Student: The target is a bacterial response regulator: MKALRVLVIEDDAVIGLLLGEMLVEMGHDMCAIAATETAAVIAAGRYDPDLMIVDARLGEGSGLSAVEEIRRTGPIPHLFVSGDASRVRALRPKAVVLQKPFREAELVRAIQRVLDAAVAA
The starting design is an antibody Fv, numbered sequentially along each chain: VH: EVQLVESGGGLVKPGGSLRLSCAASGFTFSDHIMHWVRQTPEKRLEWVATISRDGLNTYFPDSVKGRFTISRDNAKNSLYLQMNSLRAEDTAVYYCARPVSDGFPFSGSGMDVWGQGTTVTVSS VL: DIVMTQTPLSLSVTPGQPASISCKSSQRVVFNNGLTLLNWYLQKPGQSPQLLIYYASNRLSGVPDRFSGSGSGTDFTLKISRVEAEDVGVYYCMQDLFAPYTFGGGTKVEIK

In silico complex, binder last:
Amino acid sequence: MKALRVLVIEDDAVIGLLLGEMLVEMGHDMCAIAATETAAVIAAGRYDPDLMIVDARLGEGSGLSAVEEIRRTGPIPHLFVSGDASRVRALRPKAVVLQKPFREAELVRAIQRVLDAAVAA
Amino acid sequence: EVQLVESGGGLVKPGGSLRLSCAASGFTFSDHIMHWVRQTPEKRLEWVATISRDGLNTYFPDSVKGRFTISRDNAKNSLYLQMNSLRAEDTAVYYCARPVSDGFPFSGSGMDVWGQGTTVTVSS
Amino acid sequence: DIVMTQTPLSLSVTPGQPASISCKSSQRVVFNNGLTLLNWYLQKPGQSPQLLIYYASNRLSGVPDRFSGSGSGTDFTLKISRVEAEDVGVYYCMQDLFAPYTFGGGTKVEIK
């Protein structure tokens, strides 16, 4: 798998760092962690990520709203992480969603699904 | 030698259109986000547009959003700015610019390579 | 939009003397990774802008060490320890954290 530049959208610093460690083990780079919708939009423009890993909930705002705003400027492959994956899928039926807690192997598979869907499009 | 060369500037009436080109050489063009920046007759510098490496994400200030389009052709090492519905306040020297590659993955702050600029004059 | 305010508007300096240029941003320009996205450019007469400083204090390779940048948060300074004739031109600060990315109004430096 090619090394990806990954934007993590997550307001919990511990979870963000854990995701960063998993990404490094997979041979990817976490280009930024954004804790808010505003920071996510900034980081998407600044860092030009290949992939976003998006917590559906943020302390201020939501990861779903952040993705919608980012998509106004163009497509970026993404997956959601959530403690309630069923609710995210109800709102985004075609989204790739990981239920928290998850293991590295599940993240690997989710990333592959997102990348495969991006190529098919 | 790293180089950017703009072309396509000229005199145009308000409401007209113009397409600017920027030819890149001496570096791997497809690895870089690219910017357009303009300098007004009053010497103010204004950011005009940014484009992602693959060309799929574009960014504009409100002053040009909906009127300007940015694109790139990575096979030809070329960057473009399509300017429509031009106004007198769009009169400027237009530069293409490359952000610094600083070893931090995928981020660059500052524009370390600028072209010579191409002049656009919008006048009745 | 973040407003970048430079002072002074112009500066007349005796050769070999120091110069100092202030730039204030209307908001903090520090991203959550700790990086300050504040740049300094010089535009010499008849030339395109050239980058001097990025990340507030990082000198671009090839820029003389008499140029230094400092500051944090909203207050930034460019210093030239000994002004030379080749330093004449207009200096601009810029933030590129928050779109729309914005420049200061410029500071003209000339030799007395």
């Amino acid at each position: 798998m090619k090394a990806l530049r990954v934007l993590v959208i997550e307001d919990d610093a511990v979870i963000g760092l854990l995701l960063g460690e998993m990404l490094v083990e997979m041979g990817h780079d976490m280009c930024a962690i954004a804790a808010t919708e505003t920071a996510a939009v900034i980081a998407a423009g600044r860092y030009d990520p290949d992939l976003m890993i998006v917590d559906a909930r943020l302390g201020e705002g939501s990861g779903l709203s952040a993705v919608e705003e980012i998509r106004r400027t163009g497509p970026i492959p993404h997956l959601f992480v959530s403690g309630d994956a069923s609710r995210v899928r109800a709102l985004r039926p075609k989204a790739v969603v990981l239920q928290k807690p998850f293991r590295e192997a599940e993240l690997v598979r989710a990333i592959q699904r997102v990348l495969d869907a991006a190529v098919a499009a | 030698e790293v180089q950017l060369v703009e072309s396509g500037g000229g005199l145009v009436k308000p409401g007209g259109s113009l397409r600017l080109s920027c030819a890149a050489s001496g570096f791997t063009f497809s690895d870089h986000i690219m910017h357009w920046v303009r300098q007004t007759p009053e010497k103010r510098l204004e950011w005009v547009a940014t484009i992602s490496r693959d060309g799929l994400n574009t960014y504009f200030p409100d002053s040009v959003k909906g009127r300007f389009t940015i694109s790139r052709d990575n096979a030809k090492n070329s960057l473009y700015l399509q300017m429509n519905s031009l106004r007198a306040e769009d009169t400027a020297v237009y530069y293409c610019a490359r952000p610094v590659s600083d070893g931090f993955p995928f981020s660059g702050s500052g524009m370390d390579v600028w072209g010579q600029g191409t002049t656009v004059t919008v006048s009745s | 939009d973040i407003v970048m305010t430079q002072t002074p508007l112009s500066l007349s300096v005796t050769p070999g003397q120091p110069a100092s240029i202030s730039c204030k941003s209307s908001q903090r320009v520090v991203f959550n990774n700790g990086l300050t996205l504040l740049n300094w450019y010089l535009q010499k007469p008849g030339q395109s802008p050239q980058l001097l400083i990025y990340y507030a204090s990082n000198r671009l390779s090839g820029v003389p060490d008499r140029f230094s940048g400092s500051g944090s948060g909203t207050d930034f300074t460019l210093k030239i320890s000994r002004v030379e004739a080749e330093d004449v031109g207009v200096y601009y600060c810029m933030q590129d954290l928050f779109a729309p990315y914005t420049f200061g109004g410029g500071t003209k430096v000339e030799i007395k």
How does it sit?

Tutor: The structures and binding effects here are all computed, so treat them as plausible estimates rather than measurements. In CDR-H2, heavy-chain Arg53 forms salt bridges with target Asp48 and Asp50, while heavy-chain Leu56 to Tyr59 lie along the target's Thr73 to Pro75. CDR-H3 reaches target Arg5, Asp29 and Arg46. The light chain covers the target helix bearing Ile42, Arg46 and Tyr47.

Student: Is the mutant with heavy-chain Phe106→Pro and light-chain Asn32→Gly worth pursuing for binding?

Tutor: No, it is predicted to bind far worse. In the starting design, Phe106 rests against target Arg5, and Asn32 grazes target Ile33 to Ala35. The mutant cannot be placed reliably, and this pair alone cannot tell us which mutation is responsible.

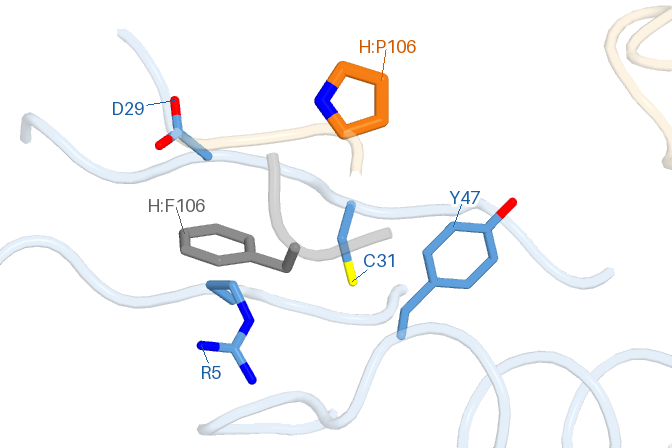
Heavy-chain Phe106→Pro overlaid on the earlier pose, with the old side chain gray, the new one orange, and target Arg5, Asp29, Cys31 and Tyr47 blue. Here and below, any dashes link polar atoms that lie close in one sampled model; only those that persist from model to model count as bonds in the text.

Student: Would heavy-chain Ser107→Tyr be preferred over the starting design for engaging the target?

Tutor: No, the start is expected to bind far better. Ser107 lightly touches target Arg46 and Tyr47, whereas tyrosine leaves the binding arrangement uncertain. There may be too little room for a ring.

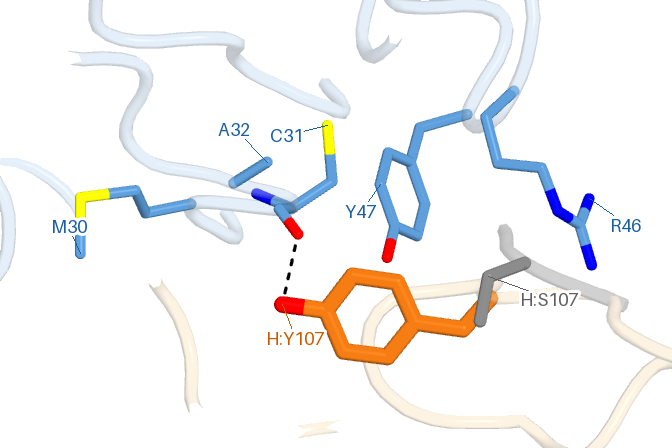
Heavy-chain Ser107→Tyr, with target Cys31, Arg46 and Tyr47.

Student: Can heavy-chain Arg53→Lys with heavy-chain Phe106→Tyr out-bind the start?

Tutor: No, its predicted binding falls far short, with no dependable placement. Both original residues lie against target Arg5, and Arg53 also bridges target Asp48 and Asp50. Lysine may span those acids less well, but the added tyrosine hydroxyl could also be at fault.

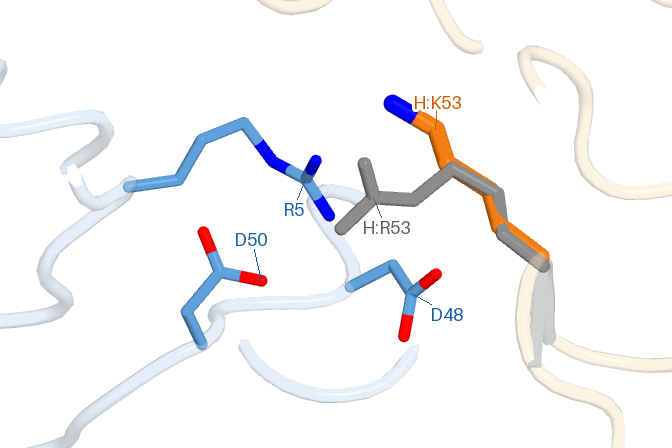
Heavy-chain Arg53→Lys overlaid on the earlier pose, with target Arg5, Asp48 and Asp50.

Student: I wonder whether light-chain Asn32→Leu with light-chain Asp96→Glu makes a weaker binder.

Tutor: Yes, a far weaker one in the model. Asn32 sits at the interface's edge, and the Asp96 backbone hydrogen-bonds to target Arg46. The mutant's contacts are too uncertain to show whether the greasy leucine or the longer acid is the trouble.

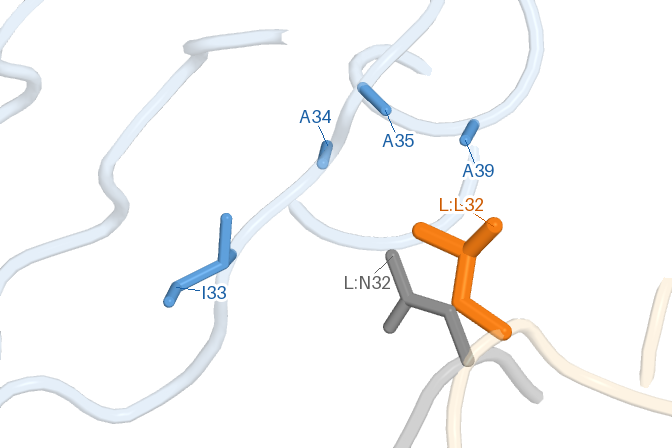
Light-chain Asn32→Leu, with target Ile33, Ala34, Ala35 and Ala39.

Student: Claim: light-chain Asp96→Gln and the start bind about equally. True or false?

Tutor: False; the mutant is predicted to bind far worse and finds no convincing fit. The original bond to target Arg46 uses backbone, which glutamine also has, so aspartate's charge or shorter length probably matters beside that arginine.

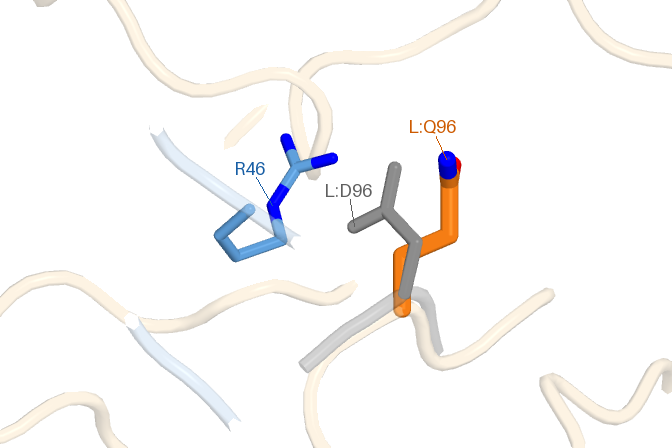
Light-chain Asp96→Gln overlaid on the earlier pose, with target Arg46.

Student: So if I introduce heavy-chain Ser109→Tyr and light-chain Phe31→Leu, does binding go down?

Tutor: Yes, computed binding drops sharply, and the pose becomes unreliable. Ser109 only brushes target Arg46, while Phe31 covers target Ile42, Ala43 and Tyr47. Leucine may cover that patch poorly, or tyrosine may crowd its surroundings.

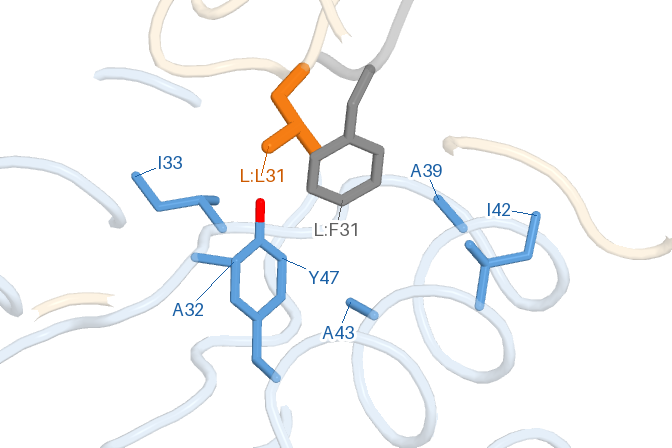
Light-chain Phe31→Leu, with target Ala39, Ile42, Ala43 and Tyr47.

Student: Is light-chain Leu37→Phe worth pursuing?

Tutor: Yes, it is predicted to bind far better and becomes the current lead. Both side chains lie against target Arg46, so the partner is unchanged. A flat aromatic face plausibly suits arginine better, offering broader packing and perhaps a cation–π attraction, in which the ring's electrons draw in a positive charge.

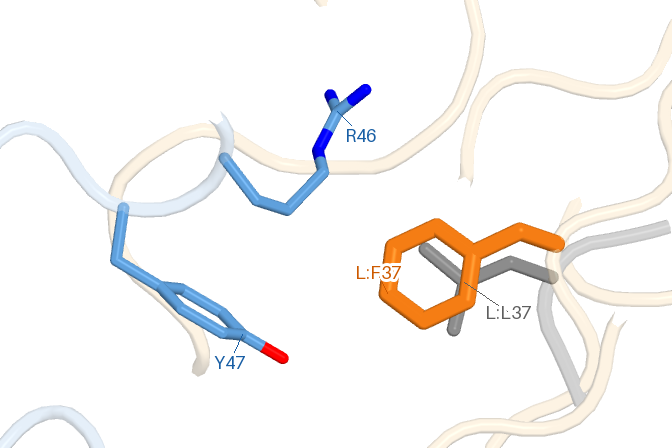
Light-chain Leu37→Phe, with target Arg46 and Tyr47.

Student: Would adding heavy-chain Ser107→Trp be preferred over keeping the current lead?

Tutor: No, the lead binds far better in the prediction. There, Ser107 hydrogen-bonds with target Arg46, using both residues' backbones. Tryptophan gives no trustworthy pose. Together with the tyrosine result, this suggests that the loop needs a small residue here to approach the target.

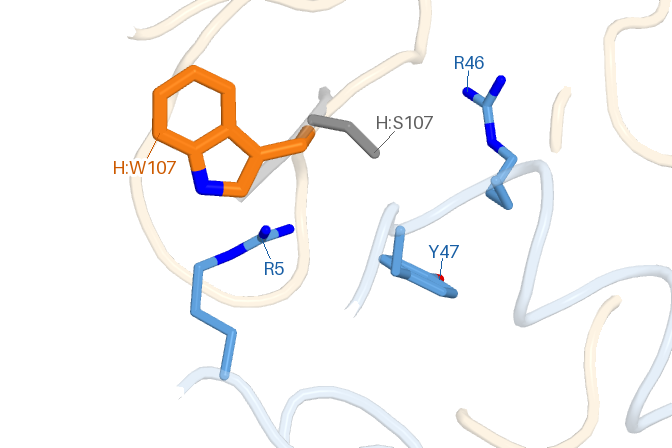
Heavy-chain Ser107→Trp, with target Arg5, Arg46 and Tyr47.

Student: Can heavy-chain Phe106→Pro by itself out-bind the current lead?

Tutor: No, the prediction is a tie, so phenylalanine stays. It touches target Arg5, Asp29 and Cys31, while proline keeps only Arg5. The ring's other contacts seem dispensable in this design. The earlier proline mutant had a second mutation and lacked light-chain Phe37, so the two are not directly comparable.

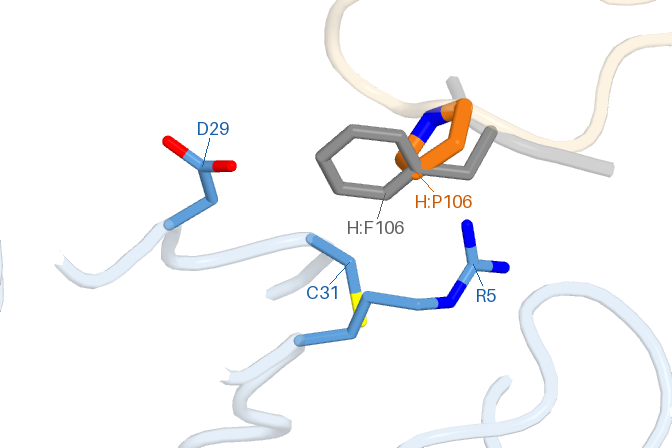
Heavy-chain Phe106→Pro, with target Arg5, Asp29 and Cys31.

Student: Might heavy-chain Phe106→Gln with light-chain Tyr101→Glu make this a weaker binder?

Tutor: Yes, it is modelled as weaker. Glutamine loses the ring's hold on target Arg5, Asp29 and Cys31. Tyr101 skims target Gly45 and Arg46, and glutamate skims only Arg46, against which light-chain Asp96 now packs. The lost packing at 106 is a plausible cause, but it is not isolated.

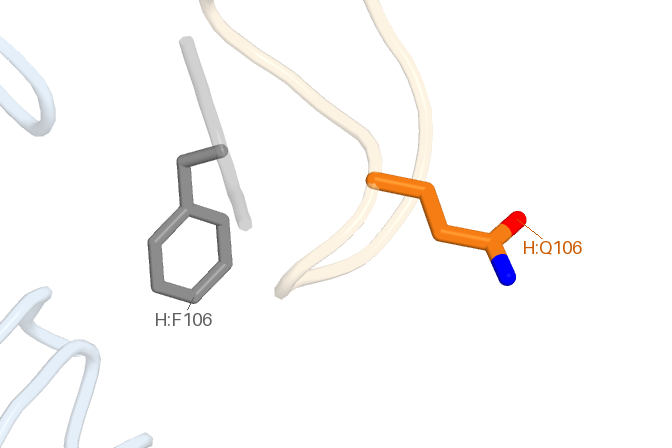
Heavy-chain Phe106→Gln, with the old binder overlaid on the new pose and no target residue near enough to draw.

Student: True or false: light-chain Asp96→Tyr and the current lead bind about equally?

Tutor: False; expected binding is far worse, with no credible placement. In the lead, Asp96 has a salt bridge to target Arg46 as well as its backbone hydrogen bond. Tyrosine removes the charge and adds bulk, and either could unsettle that pairing.

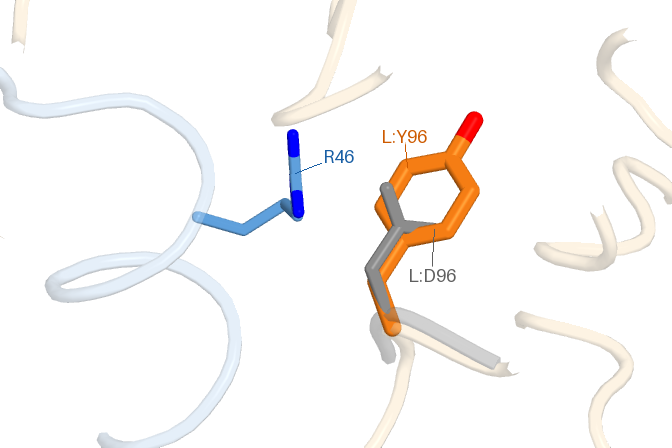
Light-chain Asp96→Tyr overlaid on the earlier pose, with target Arg46.

Student: If I introduce light-chain Phe98→Leu, does binding go down?

Tutor: No, predicted binding holds steady, and the lead is unchanged. Leucine meets target Ile42 as phenylalanine does, so a ring appears unnecessary. The salt bridge from light-chain Asp96 to target Arg46 disappears without evident cost, suggesting that this bridge alone does not explain the preference for aspartate.

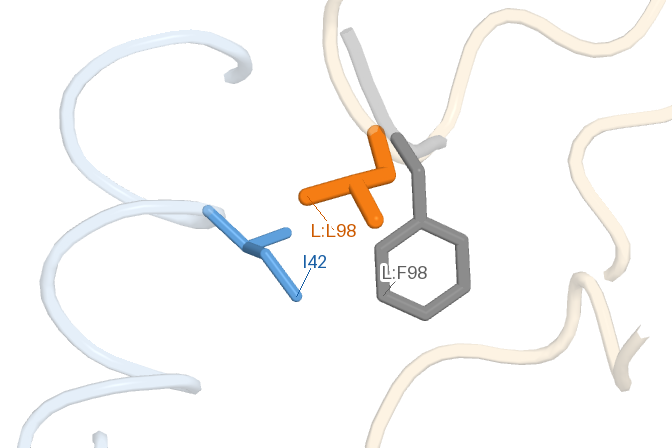
Light-chain Phe98→Leu, with target Ile42.

Student: Is heavy-chain Phe104→Trp worth pursuing for binding?

Tutor: No, it is computed to bind far worse. Phe104 has no consistent contact with the target, whereas tryptophan reaches target Asp29 and Cys31. Those added contacts do not explain the loss, and they show that touching more of the target need not help.

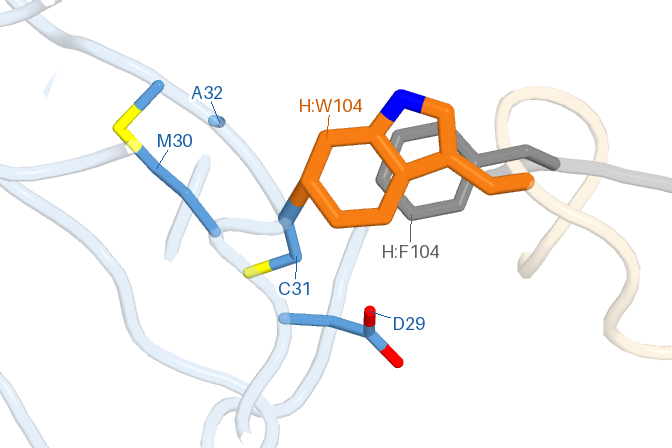
Heavy-chain Phe104→Trp, with target Asp29, Met30, Cys31 and Ala32.

Student: Would heavy-chain Asn57→Arg be preferred over the current lead?

Tutor: Yes, it is predicted to bind far better, and it joins light-chain Phe37 in the lead. Asn57 lies against target Thr73 and Gly74 and hydrogen-bonds to the backbone of Gly74 and Pro75. Arginine gives up the Gly74 bond but keeps the rest, adding packing on target Ile76 and a salt bridge to Asp48. Its length and positive charge probably let it engage the loop and the acid together.

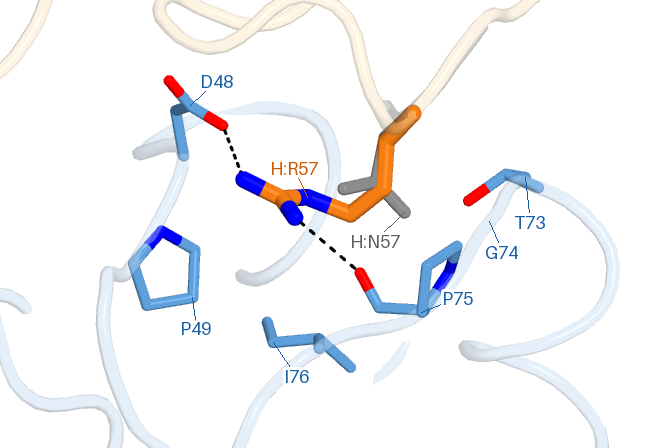
Heavy-chain Asn57→Arg, with target Asp48, Thr73, Gly74, Pro75 and Ile76.

Student: Can light-chain Asn32→Gly out-bind this lead?

Tutor: No, it ties in the model and is not kept. Asparagine only grazes target Ile33 and Ala39, and glycine makes no lasting contact, so there seems little to lose. Both mutations of the first mutant are thus tolerated singly in later leads. Their earlier cost could reflect either the combination or the starting background.

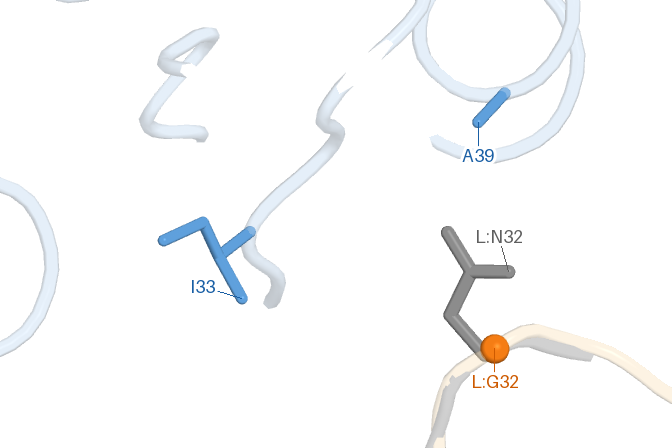
Light-chain Asn32→Gly, with target Ile33 and Ala39.

Student: Can you tell me whether heavy-chain Arg53→His weakens binding?

Tutor: Yes, the prediction is a weaker binder. Histidine avoids arginine's positive charge beside target Arg5 and hydrogen-bonds to Arg5, Asp48 and Asp50, but the salt bridges to both acids are gone. Elsewhere, heavy-chain Arg57 gains a bond to the target's Pro49 backbone, and heavy-chain Phe106 loses target Cys31. Pairing with the acids seems to outweigh the nearby repulsion.

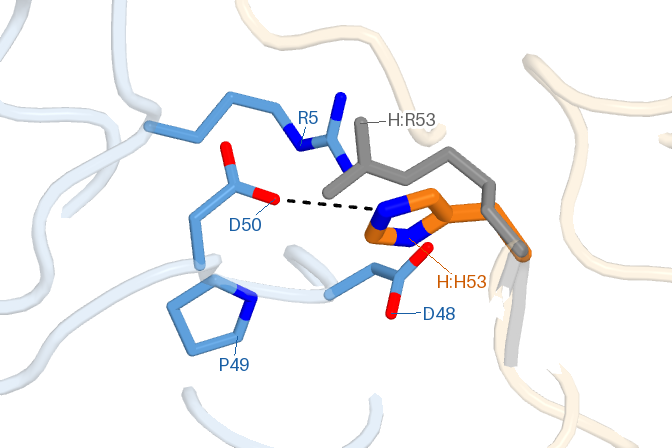
Heavy-chain Arg53→His, with target Arg5, Asp48, Pro49 and Asp50.

Student: Claim: heavy-chain Gly108→Gln with light-chain Phe98→Gly binds about as well as the current lead. True or false?

Tutor: False; the mutant is predicted to bind better, and both mutations are kept. Gln108 retains glycine's backbone hydrogen bond to target Arg46, while Gly98 gives up the contact with target Ile42. These contacts do not account for the gain, and neither mutation can take the credit alone.

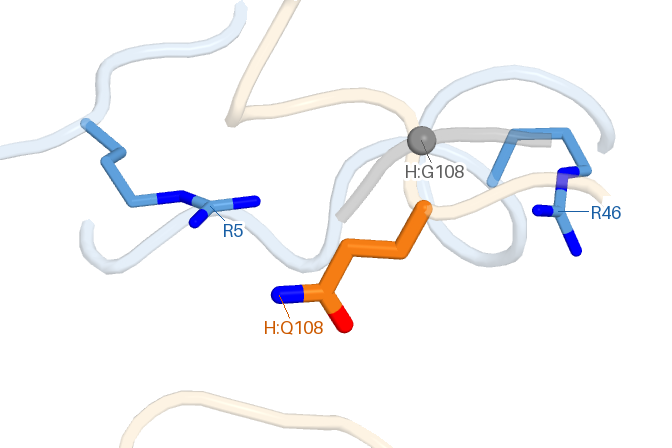
Heavy-chain Gly108→Gln, with target Arg5 and Arg46.

Student: Which design is best overall?

Tutor: The one carrying heavy-chain Asn57→Arg and Gly108→Gln with light-chain Leu37→Phe and Phe98→Gly. Its interface is confidently modelled, and it is expected to bind far better than the start. Its sequence is: VH: EVQLVESGGGLVKPGGSLRLSCAASGFTFSDHIMHWVRQTPEKRLEWVATISRDGLRTYFPDSVKGRFTISRDNAKNSLYLQMNSLRAEDTAVYYCARPVSDGFPFSQSGMDVWGQGTTVTVSS VL: DIVMTQTPLSLSVTPGQPASISCKSSQRVVFNNGLTFLNWYLQKPGQSPQLLIYYASNRLSGVPDRFSGSGSGTDFTLKISRVEAEDVGVYYCMQDLGAPYTFGGGTKVEIK

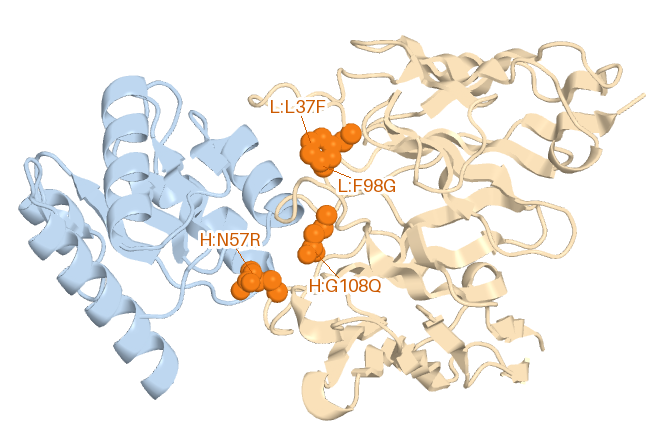
The final complex, with the target pale blue, the binder pale orange and side chains that differ from the start as orange spheres.

Student: What does this target want from a binder?

Tutor: The predictions favor arginines at heavy-chain 53 and 57, facing the target's acidic Asp48 and Asp50 patch, with Arg57 also following the target from Thr73 to Ile76. Around target Arg46 and Tyr47, they favor phenylalanine at light-chain 37, aspartate at light-chain 96 and a small serine at heavy-chain 107. Light-chain Phe31 covers the neighboring helix surface, though its contribution is never isolated.

They allow more freedom at light-chain 32 and 98, and at heavy-chain 106, where proline can match phenylalanine once light-chain Phe37 is present. They disfavor large aromatics at heavy-chain 107, tryptophan at heavy-chain 104, histidine at heavy-chain 53, and glutamine or tyrosine at light-chain 96.